Designing a nanobody against a DUF2141 protein from Putridiphycobacter roseus

The target is a DUF2141 domain-containing protein from the bacterium Putridiphycobacter roseus. The site is made mostly of loops and mixes nonpolar side chains with charged ones and exposed backbone.

Target sequence: MSLSFGQLKGEIATDKRPLLQPFDFEIVGSKNAILVFNITVNEKGDVVTCELDKMATTGYSTPNMVKGKNKIKAELKFVADTMYPQFHRGTVTITVQKAD

Starting nanobody: QVQLQESGGGLVQAGGSLTLSCAVSGLTLSKNVLGWFRQAPGKEREFVAAIIWSSGSPYYTDSVKGRFTISRDNAKNTVFLQMNSLKPEDTAVYYCAADPISPGLVITNSGSYEYWGQGTQVTVSS

The two are predicted to dock like this:
């Protein structure tokens, strides 16, 4: 059973920036996929950029990408603190499970 | 050896105030989050408030915003919870918790915290 830090990498993970609220890194979609997004988080803990990493992604589809991107921007929240960089970078891995 | 010791609990009438303290030893607090959780009879332990030690940034559950204030004293390695306008539904055992900001920490999730105190009883009578 992987911990949430396994789905977060980069400076955000190296700095161990806490999540403010729970986040589910799994979604149901049109086909199985592993989506990797490059993100930037501001001092307020909000995701301000979120772009798919096509090189790291498997099983890409536009509907799954949009669903994952929207979920990240709406639901992924980190602790706000000026100790973190204004443009705090990392990656988020979303697992897409095909609906049965 | 890490120890968290809560104090300041007791019996208080509705509308009253209490200040809880949590003295911490054996931990370098500057790299920690400190939290207060509470557990009422028959209920799950729930998040109340947390403070990022280094910045002093506070976080609160909605039901206590405007009534409770979390703070810390750097010199005494102590976190406080000032509880005002207490209601019978605030009756619970209050626990102090600390975490060295481990990977994947979720501030509002009790399961994310490594160190815990023994708890202090707060009873609010009508």
């Amino acid at each position: 059973m992987s911990l949430s830090f396994g789905q977060l990498k980069g400076e955000i993970a190296t700095d161990k920036r806490p999540l403010l609220q729970p986040f589910d890194f799994e979604i149901v979609g049109s086909k199985n996929a592993i989506l990797v997004f490059n993100i930037t988080v501001n001092e307020k803990g909000d995701v301000v950029t979120c772009e798919l990493d096509k090189m790291a992604t498997t099983g890409y589809s536009t509907p799954n990408m949009v669903k994952g991107k929207n979920k990240i921007k709406a639901e992924l929240k980190f602790v706000a603190d000026t100790m973190y960089p204004q443009f705090h970078r990392g990656t988020v891995t979303i697992t897409v499970q095909k609906a049965d | 050896q890490v120890q968290l010791q809560e104090s300041g609990g007791g019996l208080v009438q509705a509308g009253g105030s209490l200040t809880l303290s949590c003295a911490v030893s054996g931990l370098t607090l500057s790299k920690n989050v400190l939290g207060w959780f509470r557990q009422a009879p028959g209920k799950e332990r729930e998040f109340v408030a947390a403070i990022i030690w280094s910045s002093g940034s506070p976080y609160y559950t909605d039901s206590v915003k405007g009534r409770f204030t979390i703070s810390r004293d750097n010199a005494k390695n102590t976190v406080f919870l000032q509880m005002n306008s207490l209601k019978p539904e605030d009756t619970a055992v209050y626990y102090c918790a600390a975490d060295p900001i481990s990977p994947g920490l979720v501030i509002t999730n009790s399961g994310s915290y490594e160190y815990w105190g023994q708890g202090t009883q707060v009873t609010v009578s009508s």

All structures and binding effects here are model predictions, and experiments might show something different. Residues are numbered sequentially along each chain, not by an antibody scheme.

At the start, the binder's CDR3 loop pairs its backbone with that of target L19 through L105 and I107. Binder I101 and L105 rest on target P18, P103 on target K16, V106 on target L19, Q21 and P22, and I107 on target V79. In CDR2, I52 meets target V79, S55 hydrogen-bonds to target D81, and Y59 lies against target L20 and V79 while hydrogen-bonding to the backbone of target A80. Each variant is made from, and compared with, the best design so far, called the reference.

1. What does G104R do in CDR3? The variant scores below the reference. The glycine only grazes target F5, and the arginine variant cannot be placed reliably, so contacts do not explain the loss.

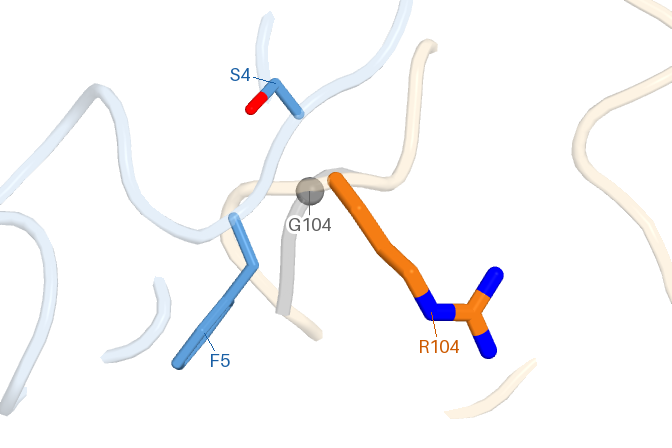
G104R near target S4 and F5, with the old residue in gray, the new one in orange and target residues in blue. Each close-up shows one of several predicted models, with close polar atoms joined by dashes; the text counts only contacts that most of the models share.

2. How does G104S fare? It is disfavored by the calculation, and its pose is uncertain. Since small and large replacements both lose at a position that hardly meets target F5, the loop may need glycine's backbone freedom.

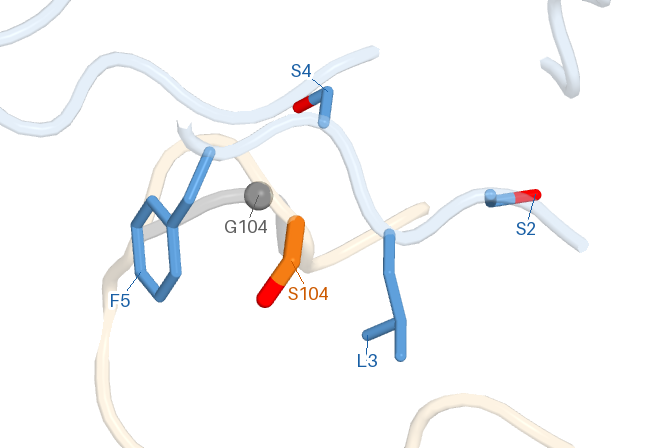
G104S with target S2, L3, S4 and F5.

3. What comes of pairing L105H with I107G in CDR3? The variant is expected to be a much weaker binder. The original residues cover target P18 and V79 and bond to the backbone of target L19. No dependable pose emerges, but a polar ring and a flexible glycine plausibly sacrifice nonpolar packing and loosen that pairing.

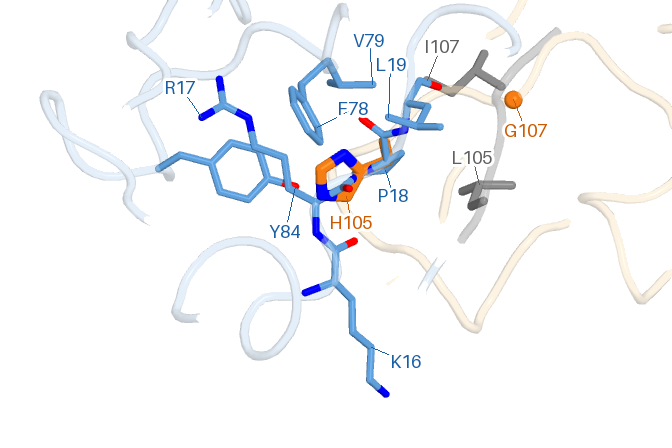
L105H and I107G overlaid on the earlier pose, near target P18, L19 and V79.

4. What about S54G with S55T in CDR2? The pair is computed to be unfavorable. Binder S54 brushes target D81 and M83, while S55 hydrogen-bonds to that aspartate. Added flexibility or branching could disturb the bond, though the new contacts are unresolved.

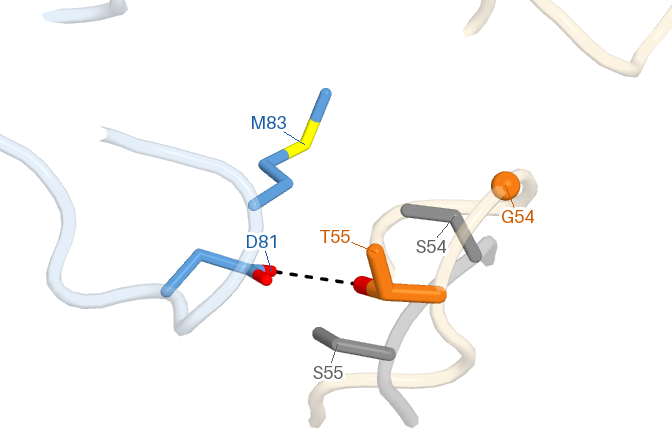
S54G and S55T beside target D81 and M83.

5. How do I52R in CDR2 and P103V in CDR3 perform together? They score below the reference. The old side chains lie on target V79 and K16, respectively. With no trustworthy new pose, this variant alone cannot show which swap is responsible.

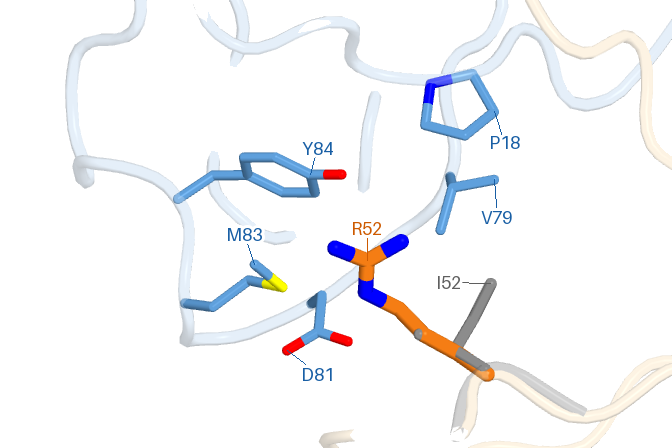
I52R overlaid on the earlier pose, near target P18, V79, D81, M83 and Y84.

6. What does P103V do alone? It is favored by the calculation and becomes part of the reference. Where proline met target K16, valine also reaches target F5 and A13, suggesting that its branched hydrocarbon suits this largely nonpolar patch. Elsewhere, binder S57 gains a hydrogen bond to target D81 and binder I107 gains target P18 and L20, while binder I52 leaves target V79 and binder Y59 leaves target L20. The previous variant differs only by I52R, which marks that swap as the costly one.

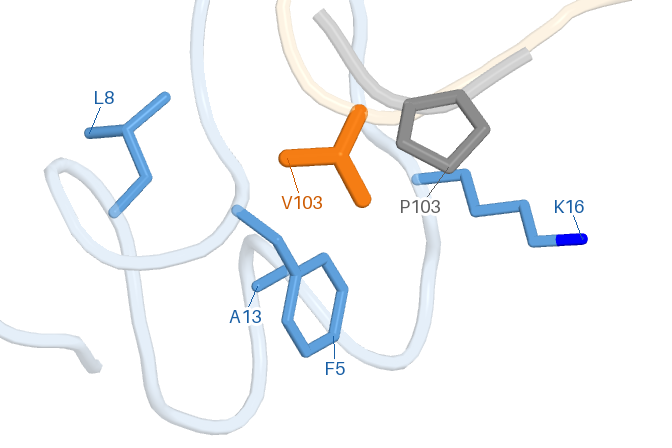
P103V among target F5, L8, A13 and K16.

7. What follows from S55N with V103T? The variant scores far below the reference and has no settled pose. Asparagine may alter the CDR2 hydrogen bond to target D81, and threonine adds a hydroxyl where valine met target F5, A13 and K16. Either could be responsible.

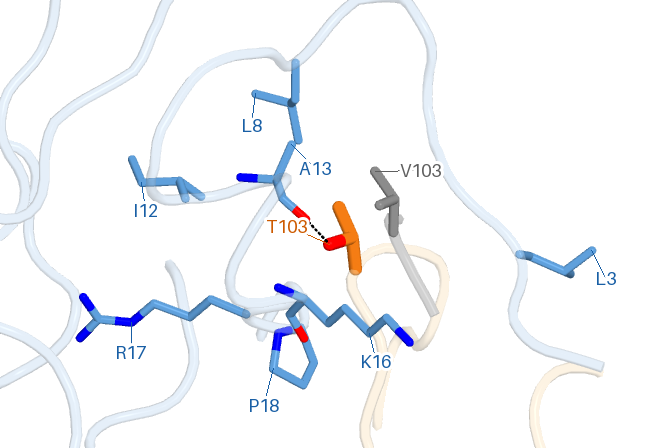
V103T with nearby target residues, including L8, A13 and K16.

8. How does V106T in CDR3 turn out? It is computed to be strongly unfavorable. Valine sits against target L19, Q21 and P22, whereas threonine's placement is uncertain. The two are nearly the same shape, so the likely cost is trading a methyl for a hydroxyl, which is harder to bury.

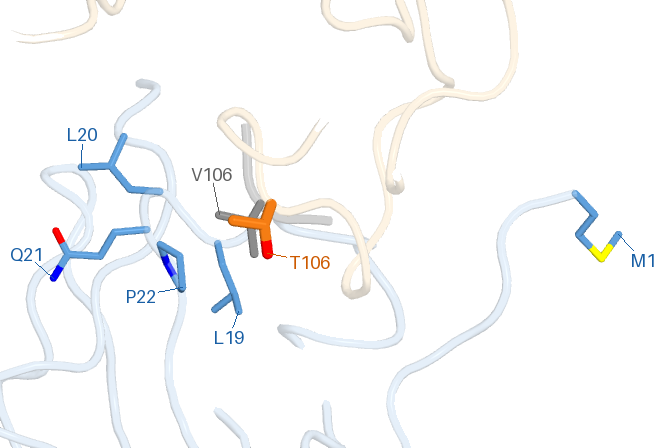
V106T near target M1, L19, L20, Q21 and P22.

9. What is the effect of L105R? A much weaker binder is expected. Leucine covers the ring of target P18 while its backbone bonds to target L19. The variant's contacts are unclear, but a long, charged side chain probably makes a poor partner for that nonpolar ring.

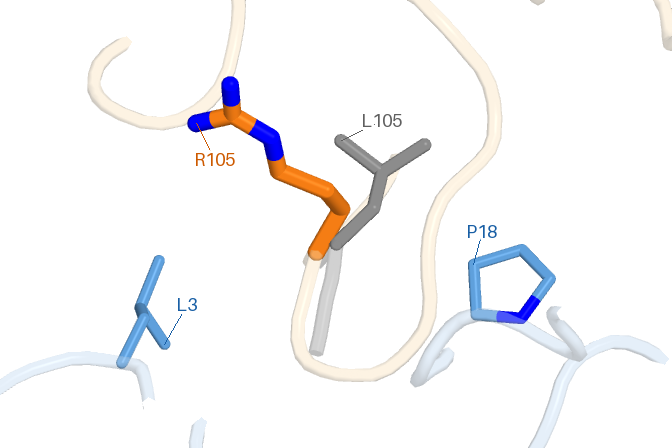
L105R with target L3 and P18.

10. Where does I52T land? It scores far below the reference, with no reliable pose. The isoleucine now only skims target D81, so direct contacts do not explain the drop. Taken with I52R, the result suggests that this CDR2 position needs a hydrophobic residue, perhaps to support the binder's loops.

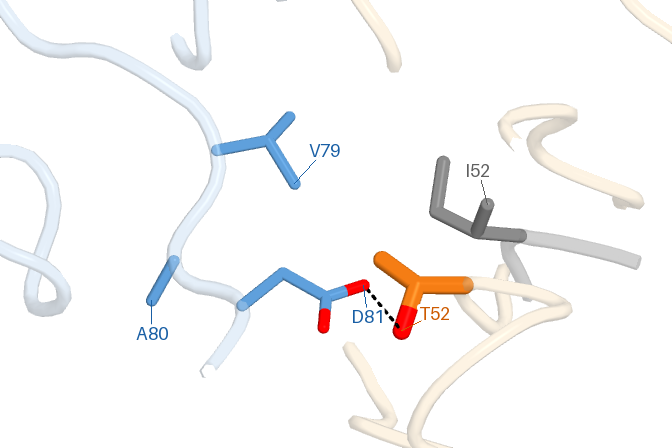
I52T beside target V79, A80 and D81.

11. What happens when V103I joins L105V? The pair is strongly disfavored by the calculation. Binder V103 meets target F5, A13 and K16, and binder L105 meets target P18; their replacements cannot be located with confidence. Both swaps stay hydrophobic, so size or shape seems to matter at one position at least.

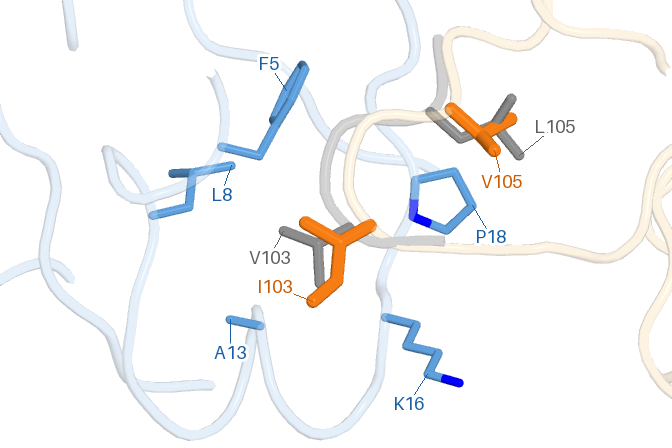
V103I and L105V with target F5, L8, A13, K16 and P18.

12. How does CDR2 respond to I52L with Y59V? The variant scores far above the reference, and both swaps are carried forward. Isoleucine skimmed target D81, while leucine lightly touches target P18, V79, D81, M83 and Y84. Valine keeps tyrosine's contact with target V79 but gives up its packing and hydrogen bond at target A80. Binder I101 and I107 also lose target P18, and binder V103 loses target K16. These contacts do not readily explain so large a gain. The two aliphatic residues may fit better around target V79, but neither can be credited alone.

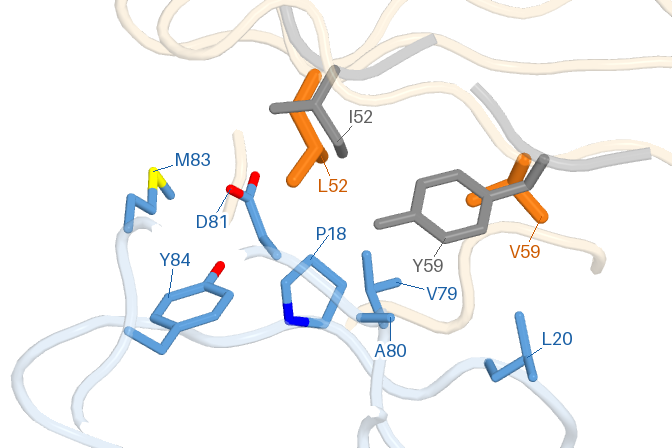
I52L and Y59V with target P18, L20, V79, A80, D81, M83 and Y84.

13. What if V106T is combined with G111A in CDR3? The result is computed to be highly unfavorable, and the pose is ill-defined. Binder G111 has no lasting target contact, while V106 still rests on target L19, Q21 and P22. V106T lost heavily on its own, making it the likelier cause.

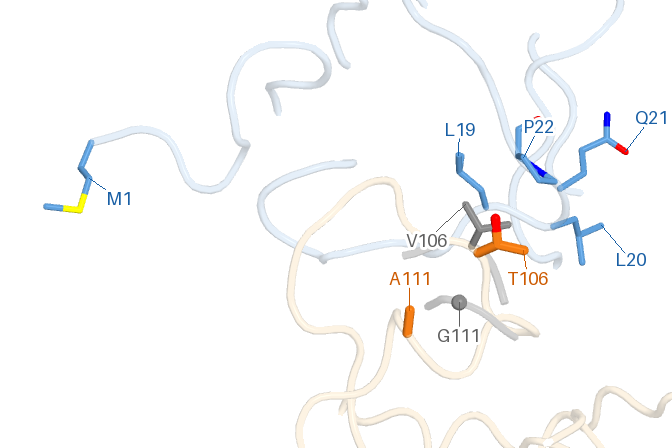
V106T and G111A, with target M1, L19, L20, Q21 and P22.

14. What does V59P change? The variant is expected to be a far weaker binder. Proline lies on target L20 where valine lay on target V79. Binder L52 and W53 gain packing on target P18 and M83, respectively, but binder S55 and S57 both lose their hydrogen bonds to target D81. Proline's constrained backbone may shift CDR2 away from the aspartate.

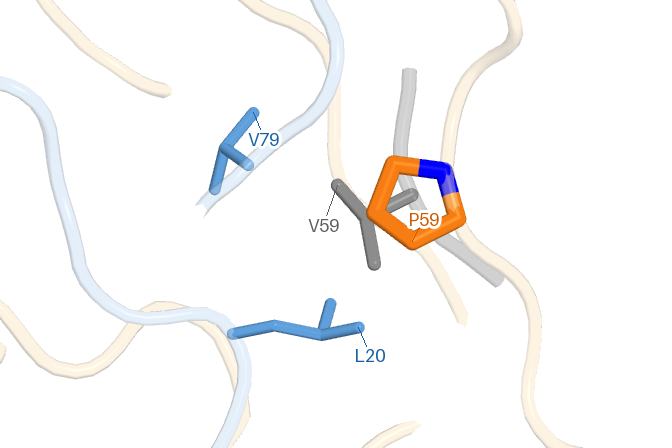
V59P beside target L20 and V79.

15. How do V59M and V103I fare as a pair? They score far below the reference. Methionine adds target L20 to the contact with V79, and binder I101 and I107 regain target P18. Isoleucine at 103 keeps target F5 but loses A13. Both variants containing V103I lose heavily, which hints at a poor fit there, although that swap is never isolated.

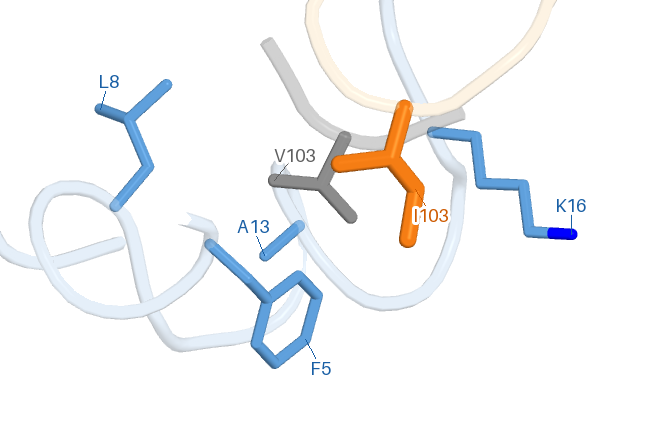
V103I among target F5, L8, A13 and K16.

16. What results from S57R in CDR2 with G111D in CDR3? The calculation strongly disfavors them. Arginine still touches target D81 but lacks serine's hydrogen bond, so an opposite charge is no guarantee of a salt bridge. Neither residue at binder 111 holds a target contact. The lost bond is a plausible cause, though replacing the glycine could also strain CDR3.

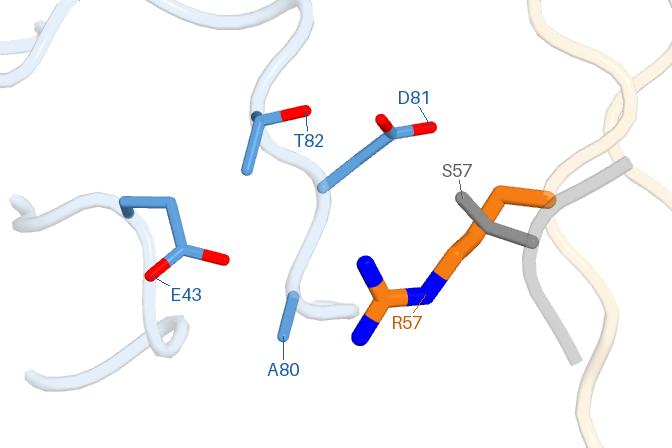
S57R with target E43, A80, D81 and T82.

17. What do K31D in CDR1 and N109D in CDR3 bring? The variant is expected to be a stronger binder and becomes the reference. Neither position has a persistent target contact before or after, so contacts offer no explanation. The added negative charge might act at longer range, but the two swaps cannot be separated.

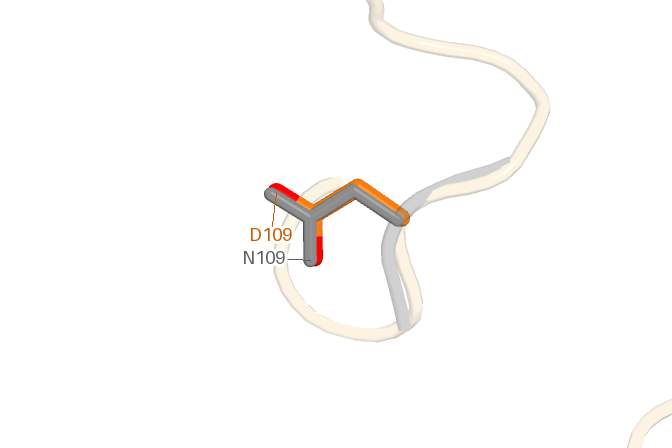
N109D, with no target residue close enough to be drawn.

The best design overall carries K31D, I52L, Y59V, P103V and N109D. It scores far above the starting nanobody, and its interface is predicted with confidence.

Final nanobody: QVQLQESGGGLVQAGGSLTLSCAVSGLTLSDNVLGWFRQAPGKEREFVAAILWSSGSPVYTDSVKGRFTISRDNAKNTVFLQMNSLKPEDTAVYYCAADPISVGLVITDSGSYEYWGQGTQVTVSS

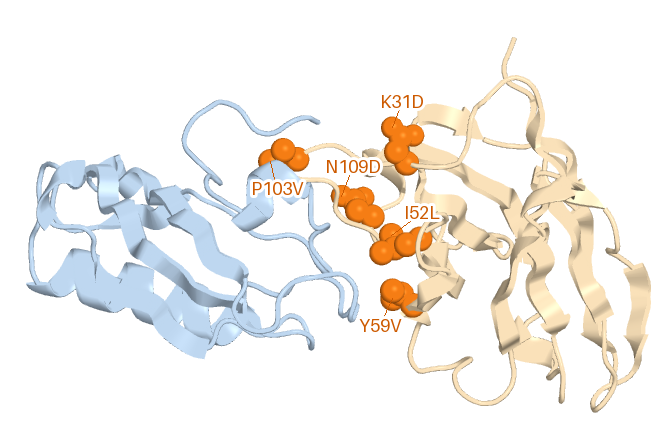
The final complex, with the target in pale blue, the binder in pale orange and side chains that differ from the start as orange spheres.

Against this target, the predictions favor a hydrophobic CDR3 stretch whose backbone pairs with target L19 through binder L105 and I107. Leucine at 105 covers target P18, valine at 106 meets target L19, Q21 and P22, and isoleucine at 107 lies on target L20 and V79. Valine is the preferred residue at 103, where it finally rests on target L8 and A13, and glycine is preferred at 104. On either side, binder I101 meets target K16 and binder T108 hydrogen-bonds to the backbone of target L20.

In CDR2, the predictions favor small serines at 55 and 57 that hydrogen-bond to target D81, along with the combination of leucine at 52 and valine at 59, the latter against target V79. Aspartates at binder 31 and 109 are favored as a pair without steady contact. The calculation argues against polar or charged residues at binder 52, 105 and 106, replacing G104, and proline at 59. Even modest changes to binder 55 or V103 deserve caution, although that evidence comes only from paired swaps.